Tuning a nanobody against a MarR-type helix-turn-helix protein

A proline at the start of a helix was the landmark of this site on the target, an HTH marR-type domain-containing protein, with charged residues and short strands nearby. Every structure and binding outcome here was computed, and nothing was measured.

Target: MPPTPRKMTETVTRADLEELSEFRYRLRRFLRRSEECLHAEGITPLQYMLMLHTRAFPDRDWATVGEIAERLQASSPGTVALITRCEAAGLVTRVPGAYDRRHSQVHLTPKGERCLMKVAVFHKSEVQSFGWAFRDKEE

Starting nanobody: QVQLVESGGGLVQAGGSLRLSCAASGSIAGFHLIGWYRQAPGKQRELVAAIDSKGSIDYADSVKGRFTLSRDNAKNTVYLQMNSLKPEDTAVYYCNVRLGRDYWGQGTQVTVSS

The predicted pose of the binder on its target:
């Protein structure tokens, strides 16, 4: 039994580089196909991500500015600007928070819902196919 | 607990009209969005009409001008008036209510013959 320590002496192998390369290729291809779908529907990637994270927020169908910023991994000012642009495009609307007056709620409009659901159908099939590459290597 | 029951589907000739109803059991007063979806065989389910609590309405381009969504708050019912029907409108139509979660009806078949 060769008791080779794996962590302290491991080097990056060619197989490791091939896996990293394949992962990056598949990710880029997924993003490119996503962008093509969104472009055809007149929606920017950031608008899509804002609507998606808002609508799919756990246990709700709305989110606050701070919650959206966290999901986007973006600054609060950048997120506010994006929300304002989405609101001007008729995709979302802001509602004052009943419990927390300091935090307004962002909700999808009927137009936002329709736009999101249309593009989400495409992304669902792409993510399911791609998602096996992300989470199902737990053999 | 909200249960939705659609009715009003059926067979109709092209150019004809149908009115779908979605009756809700339980309160939908706090809804965020109510919508009608449709799904044809072998196709993806699509949102064709939706209304929010502010009364803002949106329609898919393929049905705009032909379909009209309306509500009867007293009867806790949502309607989809479908005019100038085309064979392409053939699908199972589903009512959906967004109340924090999604509530769906069982669907009603609409078949438009040429």
């Amino acid at each position: 039994m060769p008791p080779t320590p794996r962590k302290m002496t491991e080097t990056v192998t060619r197989a490791d580089l091939e896996e990293l390369s394949e992962f990056r290729y598949r990710l880029r291809r997924f993003l490119r196909r996503s962008e093509e779908c969104l472009h055809a529907e007149g929606i920017t990637p950031l608008q899509y991500m804002l609507m998606l994270h808002t609508r799919a927020f756990p246990d709700r169908d709305w989110a606050t500015v701070g919650e959206i910023a966290e999901r986007l991994q973006a600054s609060s000012p950048g997120t506010v600007a994006l929300i304002t642009r989405c609101e001007a495009a008729g995709l979302v609307t802001r509602v004052p928070g009943a419990y927390d007056r300091r935090h307004s709620q962002v909700h999808l409009t009927p137009k936002g819902e329709r736009c999101l659901m249309k593009v989400a159908v495409f992304h669902k099939s792409e993510v399911q196919s791609f998602g096996w590459a992300f989470r199902d290597k737990e053999e | 607990q909200v249960q939705l029951v659609e009715s009003g589907g059926g067979l109709v000739q092209a150019g004809g009209s149908l009115r779908l109803s979605c009756a809700a059991s339980g309160s939908i007063a706090g809804f965020h969005l109510i919508g009608w979806y449709r799904q044809a065989p072998g196709k993806q389910r699509e949102l064709v009409a939706a209304i929010d609590s502010k009364g803002s309405i949106d329609y898919a381009d393929s049905v705009k001008g032909r379909f009209t969504l309306s509500r009867d708050n007293a009867k806790n019912t949502v309607y989809l008036q479908m005019n100038s029907l085309k064979p392409e409108d053939t699908a199972v139509y589903y009512c959906n209510v967004r109340l924090g979660r999604d509530y769906w009806g069982q669907g009603t078949q609409v078949t438009v013959s040429s």

Numbering is sequential along each chain and follows no antibody scheme. Initially, binder Leu33, Ala50, Asp52, Ser56 and Asp58 surrounded target Pro110, while CDR3 met target Arg55, Asp61 and Glu113. Each step mutated the parent, meaning the best binder so far.

Step 1. As a result of p.Leu33Met and p.Leu99His, predicted affinity was gained. In CDR1, Met33 kept leucine's packing against target Pro110 and Glu113 and also reached Thr109, plausibly through its longer, flexible side chain. Position 99 in CDR3 had no stable contact before or after. Neither mutation was tested alone, and both were carried forward.

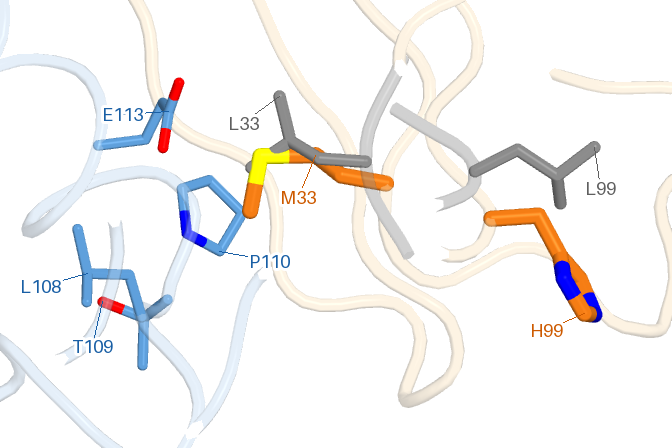
Mutations p.Leu33Met and p.Leu99His with target Thr109, Pro110 and Glu113, showing old side chains in gray, new ones in orange and target residues in blue. These views use one predicted model apiece and draw its polar contacts as dashes; the text follows the consensus of the predictions, so the two can differ.

Step 2. The CDR2 mutation p.Lys54Phe was expected to lower affinity sharply. Lys54 had hydrogen-bonded to target Thr93 and the backbone of Arg94, whereas the variant could not be placed reliably. Phenylalanine has no side-chain donor to offer that strand, which may have contributed.

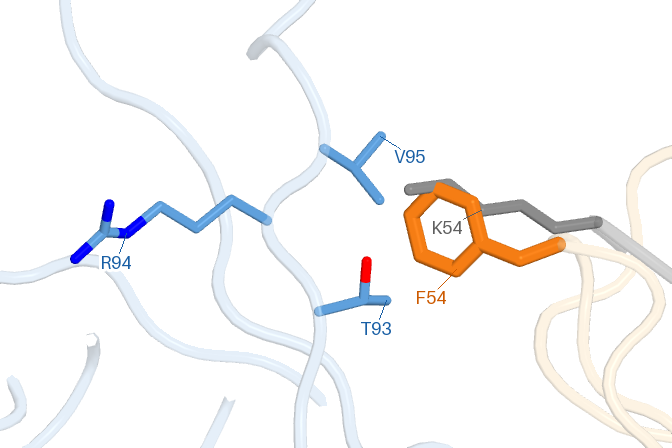
Mutation p.Lys54Phe laid onto the parent's pose, beside target Thr93, Arg94 and Val95.

Step 3. Compared with the parent, p.Ile57Leu with p.Arg98Glu produced looser predicted binding. Position 57 in CDR2 only grazed target Pro110 either way. In CDR3, Arg98 had formed salt bridges with target Asp61 and Glu113 while sitting near the positive Arg55. Glu98 paired with Arg55 but faced both acids, probably a poor trade. Hydrogen bonds from binder His32 to target Asp61 and from binder Lys54 to the target Arg94 backbone also disappeared.

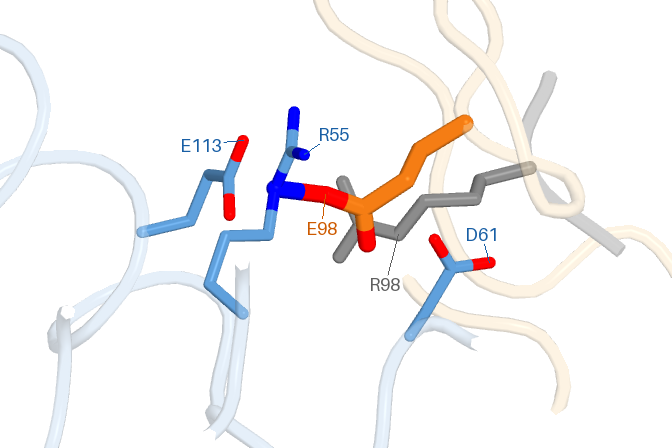
Mutation p.Arg98Glu among target Arg55, Asp61 and Glu113.

Step 4. With p.Asp58Trp in CDR2, much of the predicted affinity was lost. Tryptophan lay against target Pro110, Lys111 and Arg114 but could not replace aspartate's salt bridge to Arg114. Binder Glu46 picked up a bridge to that arginine and Leu47 gained contacts, while binder Lys54 and Ser56 lost some. The new contacts apparently did not compensate.

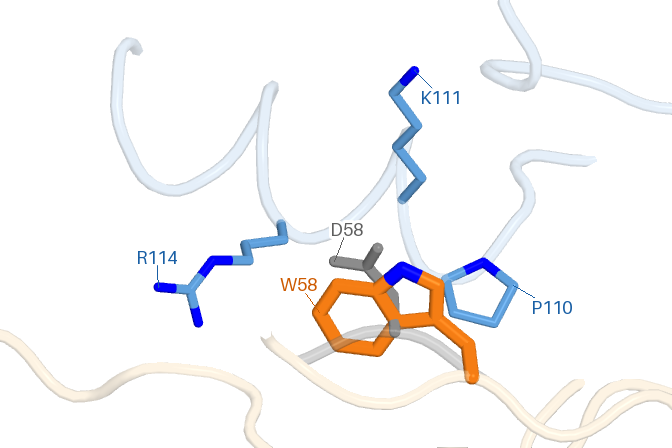
Mutation p.Asp58Trp with target Pro110, Lys111 and Arg114.

Step 5. The CDR2 mutation p.Ala50Asp was expected to reduce affinity greatly. Alanine's methyl group had rested on target Pro110, and the variant had no dependable pose. Burying a larger, charged group against the nonpolar ring was the likely problem.

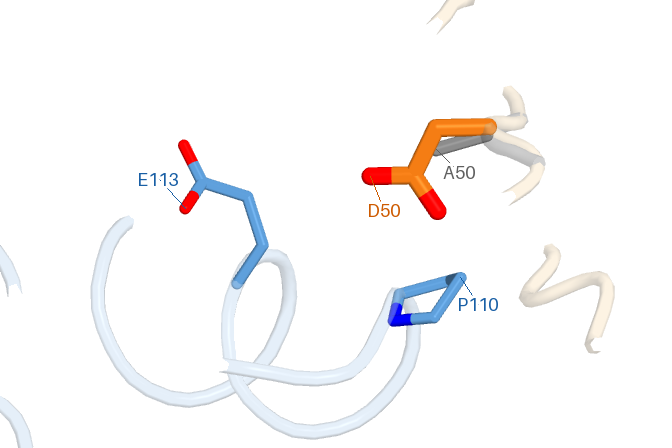
Mutation p.Ala50Asp laid onto the parent's pose, near target Pro110 and Glu113.

Step 6. Relative to the parent, p.Met33Trp with p.Gly100Gln gave far looser modelled binding. Met33 had fitted against target Thr109, Pro110 and Glu113, and Gly100 in CDR3 had brushed target Arg60 and Asp61. No convincing complex emerged. Both mutations added bulk, so either could have crowded the interface.

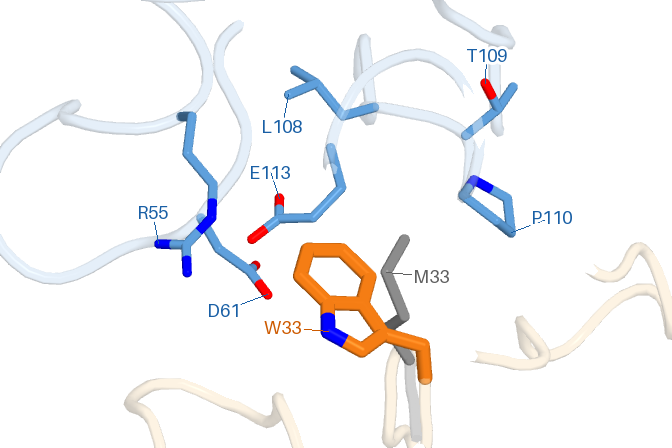
Mutation p.Met33Trp laid onto the parent's pose, with target residues including Thr109, Pro110 and Glu113.

Step 7. As a result of p.Arg98Leu, predicted affinity rose. Leucine still packed against target Arg55 and Asp61, giving up the salt bridges to Asp61 and Glu113 but removing a positive charge beside Arg55. Since arginine and glutamate each met a like charge here, a neutral side chain seemed to suit this mixed patch. Binder His32 gained a hydrogen bond to the target Leu108 backbone, although binder Lys54 lost its bond to target Arg94 and binder Asp102 now sat near target Glu113. This variant became the parent.

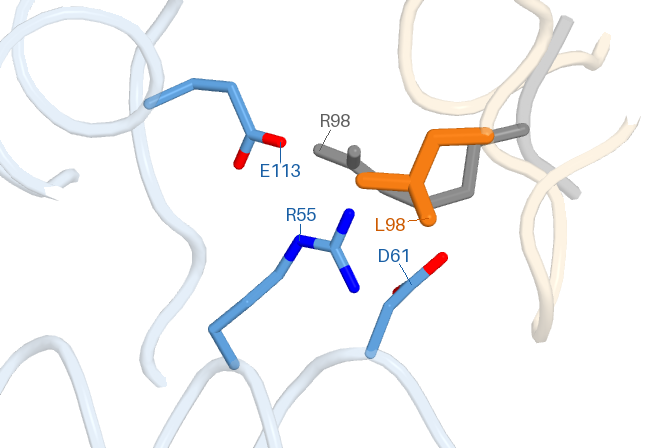
Mutation p.Arg98Leu among target Arg55, Asp61 and Glu113.

Step 8. Together, p.Asp52Val and p.Asp58Trp in CDR2 were expected to cut affinity severely. The binder adopted a different pose, with position 52 leaving target Pro110 for Asp61 and Glu113. Trp58 touched Pro110 but lacked aspartate's contacts with target Lys111 and Arg114. Tryptophan had already done badly alone, so valine's share was unclear.

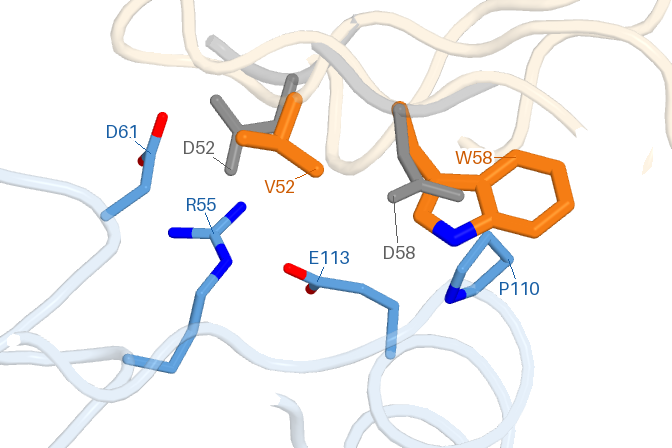
Mutations p.Asp52Val and p.Asp58Trp with target Arg55, Asp61, Pro110 and Glu113, the parent laid onto the new pose.

Step 9. Compared with the parent, p.Ser56Met produced roughly equivalent predicted binding. This CDR2 position kept its contact with target Pro110 and added Thr109, but the extra reach brought no clear benefit, and serine stayed.

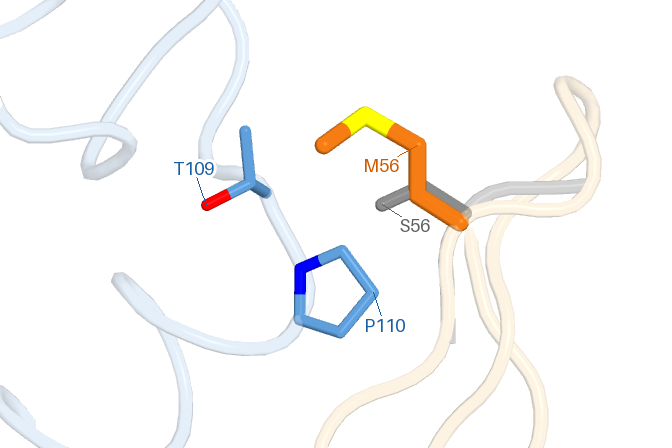
Mutation p.Ser56Met beside target Thr109 and Pro110.

Step 10. Following p.Asp58Thr, predicted affinity fell steeply. Asp58 had packed against target Pro110 and Lys111 and paired with Arg114, whereas the threonine variant found no trustworthy placement. With both a small and a large neutral replacement faring badly, the negative charge looked like the important feature.

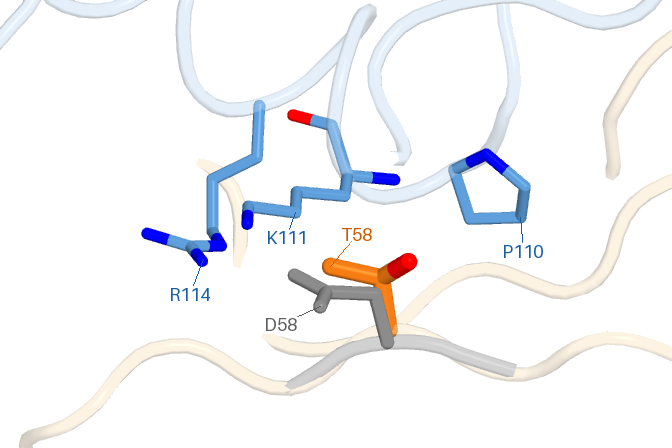
Mutation p.Asp58Thr laid onto the parent's pose, with target Pro110, Lys111 and Arg114.

Step 11. The pair p.Leu98Arg and p.His99Ile was expected to lower affinity. Arg98 recovered its salt bridges to target Asp61 and Glu113, along with its awkward proximity to Arg55, and Ile99 lost histidine's faint contact with Asp61. Binder Lys54 regained its bond to target Arg94, but hydrogen bonds from binder His32 to target Leu108 and binder Gly100 to target Asp61 vanished. This agreed with step 7, though isoleucine may have contributed.

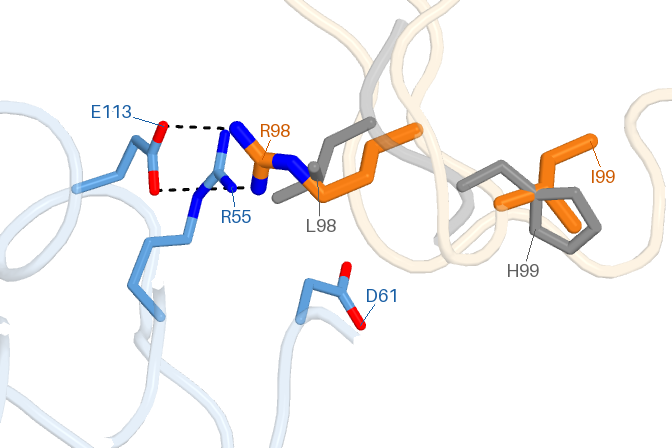
Mutations p.Leu98Arg and p.His99Ile with target Arg55, Asp61 and Glu113.

Step 12. Against the parent, p.Lys54His with p.His99Arg gave about the same computed binding. Lys54 by now only skimmed target Thr93, Arg94 and Val95, and His54 made no lasting contact. Position 99 grazed target Asp61 either way. There was apparently little to lose in this parent, and neither mutation was kept.

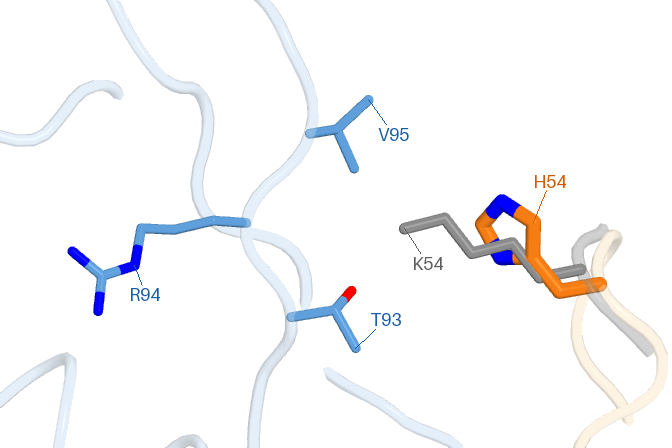
Mutation p.Lys54His beside target Thr93, Arg94 and Val95.

Step 13. As a result of p.Ser56Tyr and p.Tyr59Trp in CDR2, a great deal of predicted affinity was lost. Position 56 still leaned on target Pro110, and the backbone at position 59 still hydrogen-bonded to target Arg114. The contacts did not explain the drop.

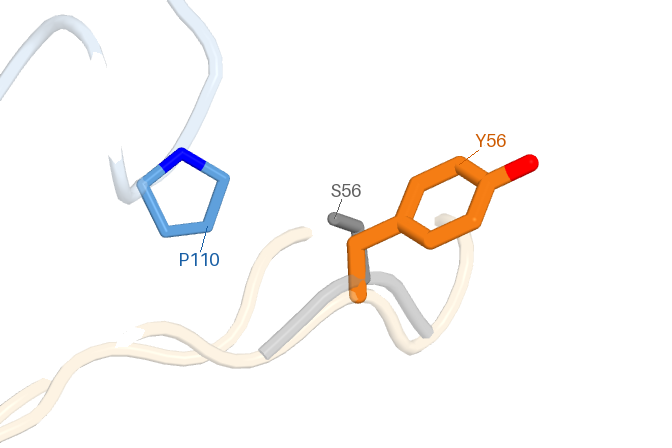
Mutation p.Ser56Tyr beside target Pro110.

Step 14. The CDR1 mutation p.Phe31Tyr was expected to raise affinity. Phenylalanine had made no persistent contact, but tyrosine settled against target Thr93, Val95 and His107 and hydrogen-bonded to the Leu108 backbone. Its hydroxyl probably anchored the ring on these strands. Binder His32 gave up its contacts with target Asp61 and Leu108, while binder Lys54 re-engaged target Thr93 and Arg94, and binder Asp58 added packing against target Arg114. The mutation was kept.

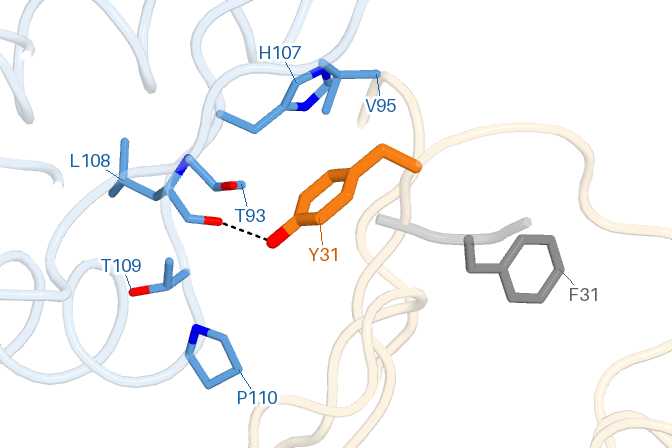
Mutation p.Phe31Tyr with target Thr93, Val95, His107 and Leu108, the parent laid onto the new pose.

Step 15. Compared with the parent, p.Asp52Gln produced much looser predicted binding. Asp52 had sat against target Pro110, and the variant could not be positioned with confidence. Glutamine's extra length or missing charge may have disturbed CDR2, but that packing contact could not settle the cause.

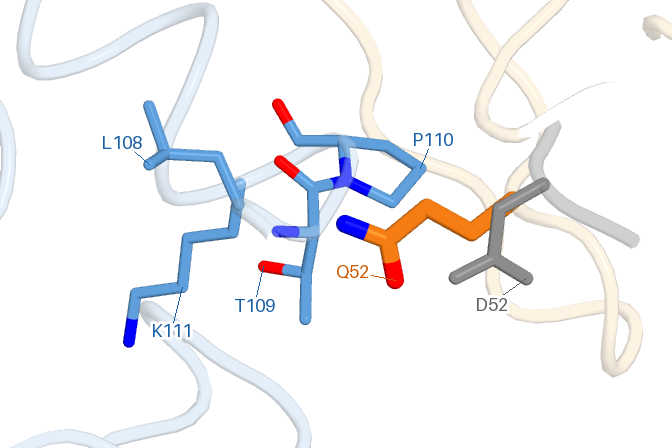
Mutation p.Asp52Gln laid onto the parent's pose, near target Leu108, Thr109, Pro110 and Lys111.

The best design came from step 14. It carried p.Phe31Tyr, p.Leu33Met, p.Arg98Leu and p.Leu99His, and was predicted to bind far better than the start, with a confidently modelled interface.

Final nanobody: QVQLVESGGGLVQAGGSLRLSCAASGSIAGYHMIGWYRQAPGKQRELVAAIDSKGSIDYADSVKGRFTLSRDNAKNTVYLQMNSLKPEDTAVYYCNVLHGRDYWGQGTQVTVSS

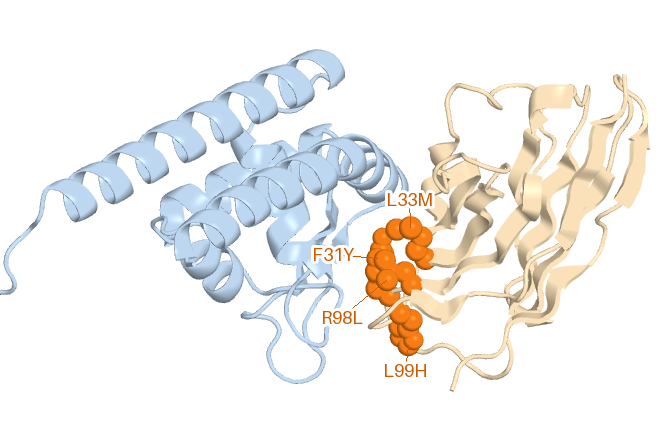
The final complex, with the target in pale blue, the binder in pale orange and side chains that differ from the start as orange spheres.

Overall, the predictions favored a close fit around target Pro110, using binder Ala50, Asp52 and a flexible Met33, the last introduced only alongside His99. They favored an acid at binder position 58 for target Arg114, tyrosine at 31 for the strands and the target Leu108 backbone, and neutral leucine at 98 where target Arg55, Asp61 and Glu113 mixed their charges. Binder positions 54, 56 and 99 tolerated some changes, though phenylalanine at 54 and the Tyr56 and Trp59 pair fared very badly. The other things to avoid were charge at 50 or 98, losing the aspartate at 52 or 58, and probably bulky rings crowding the proline.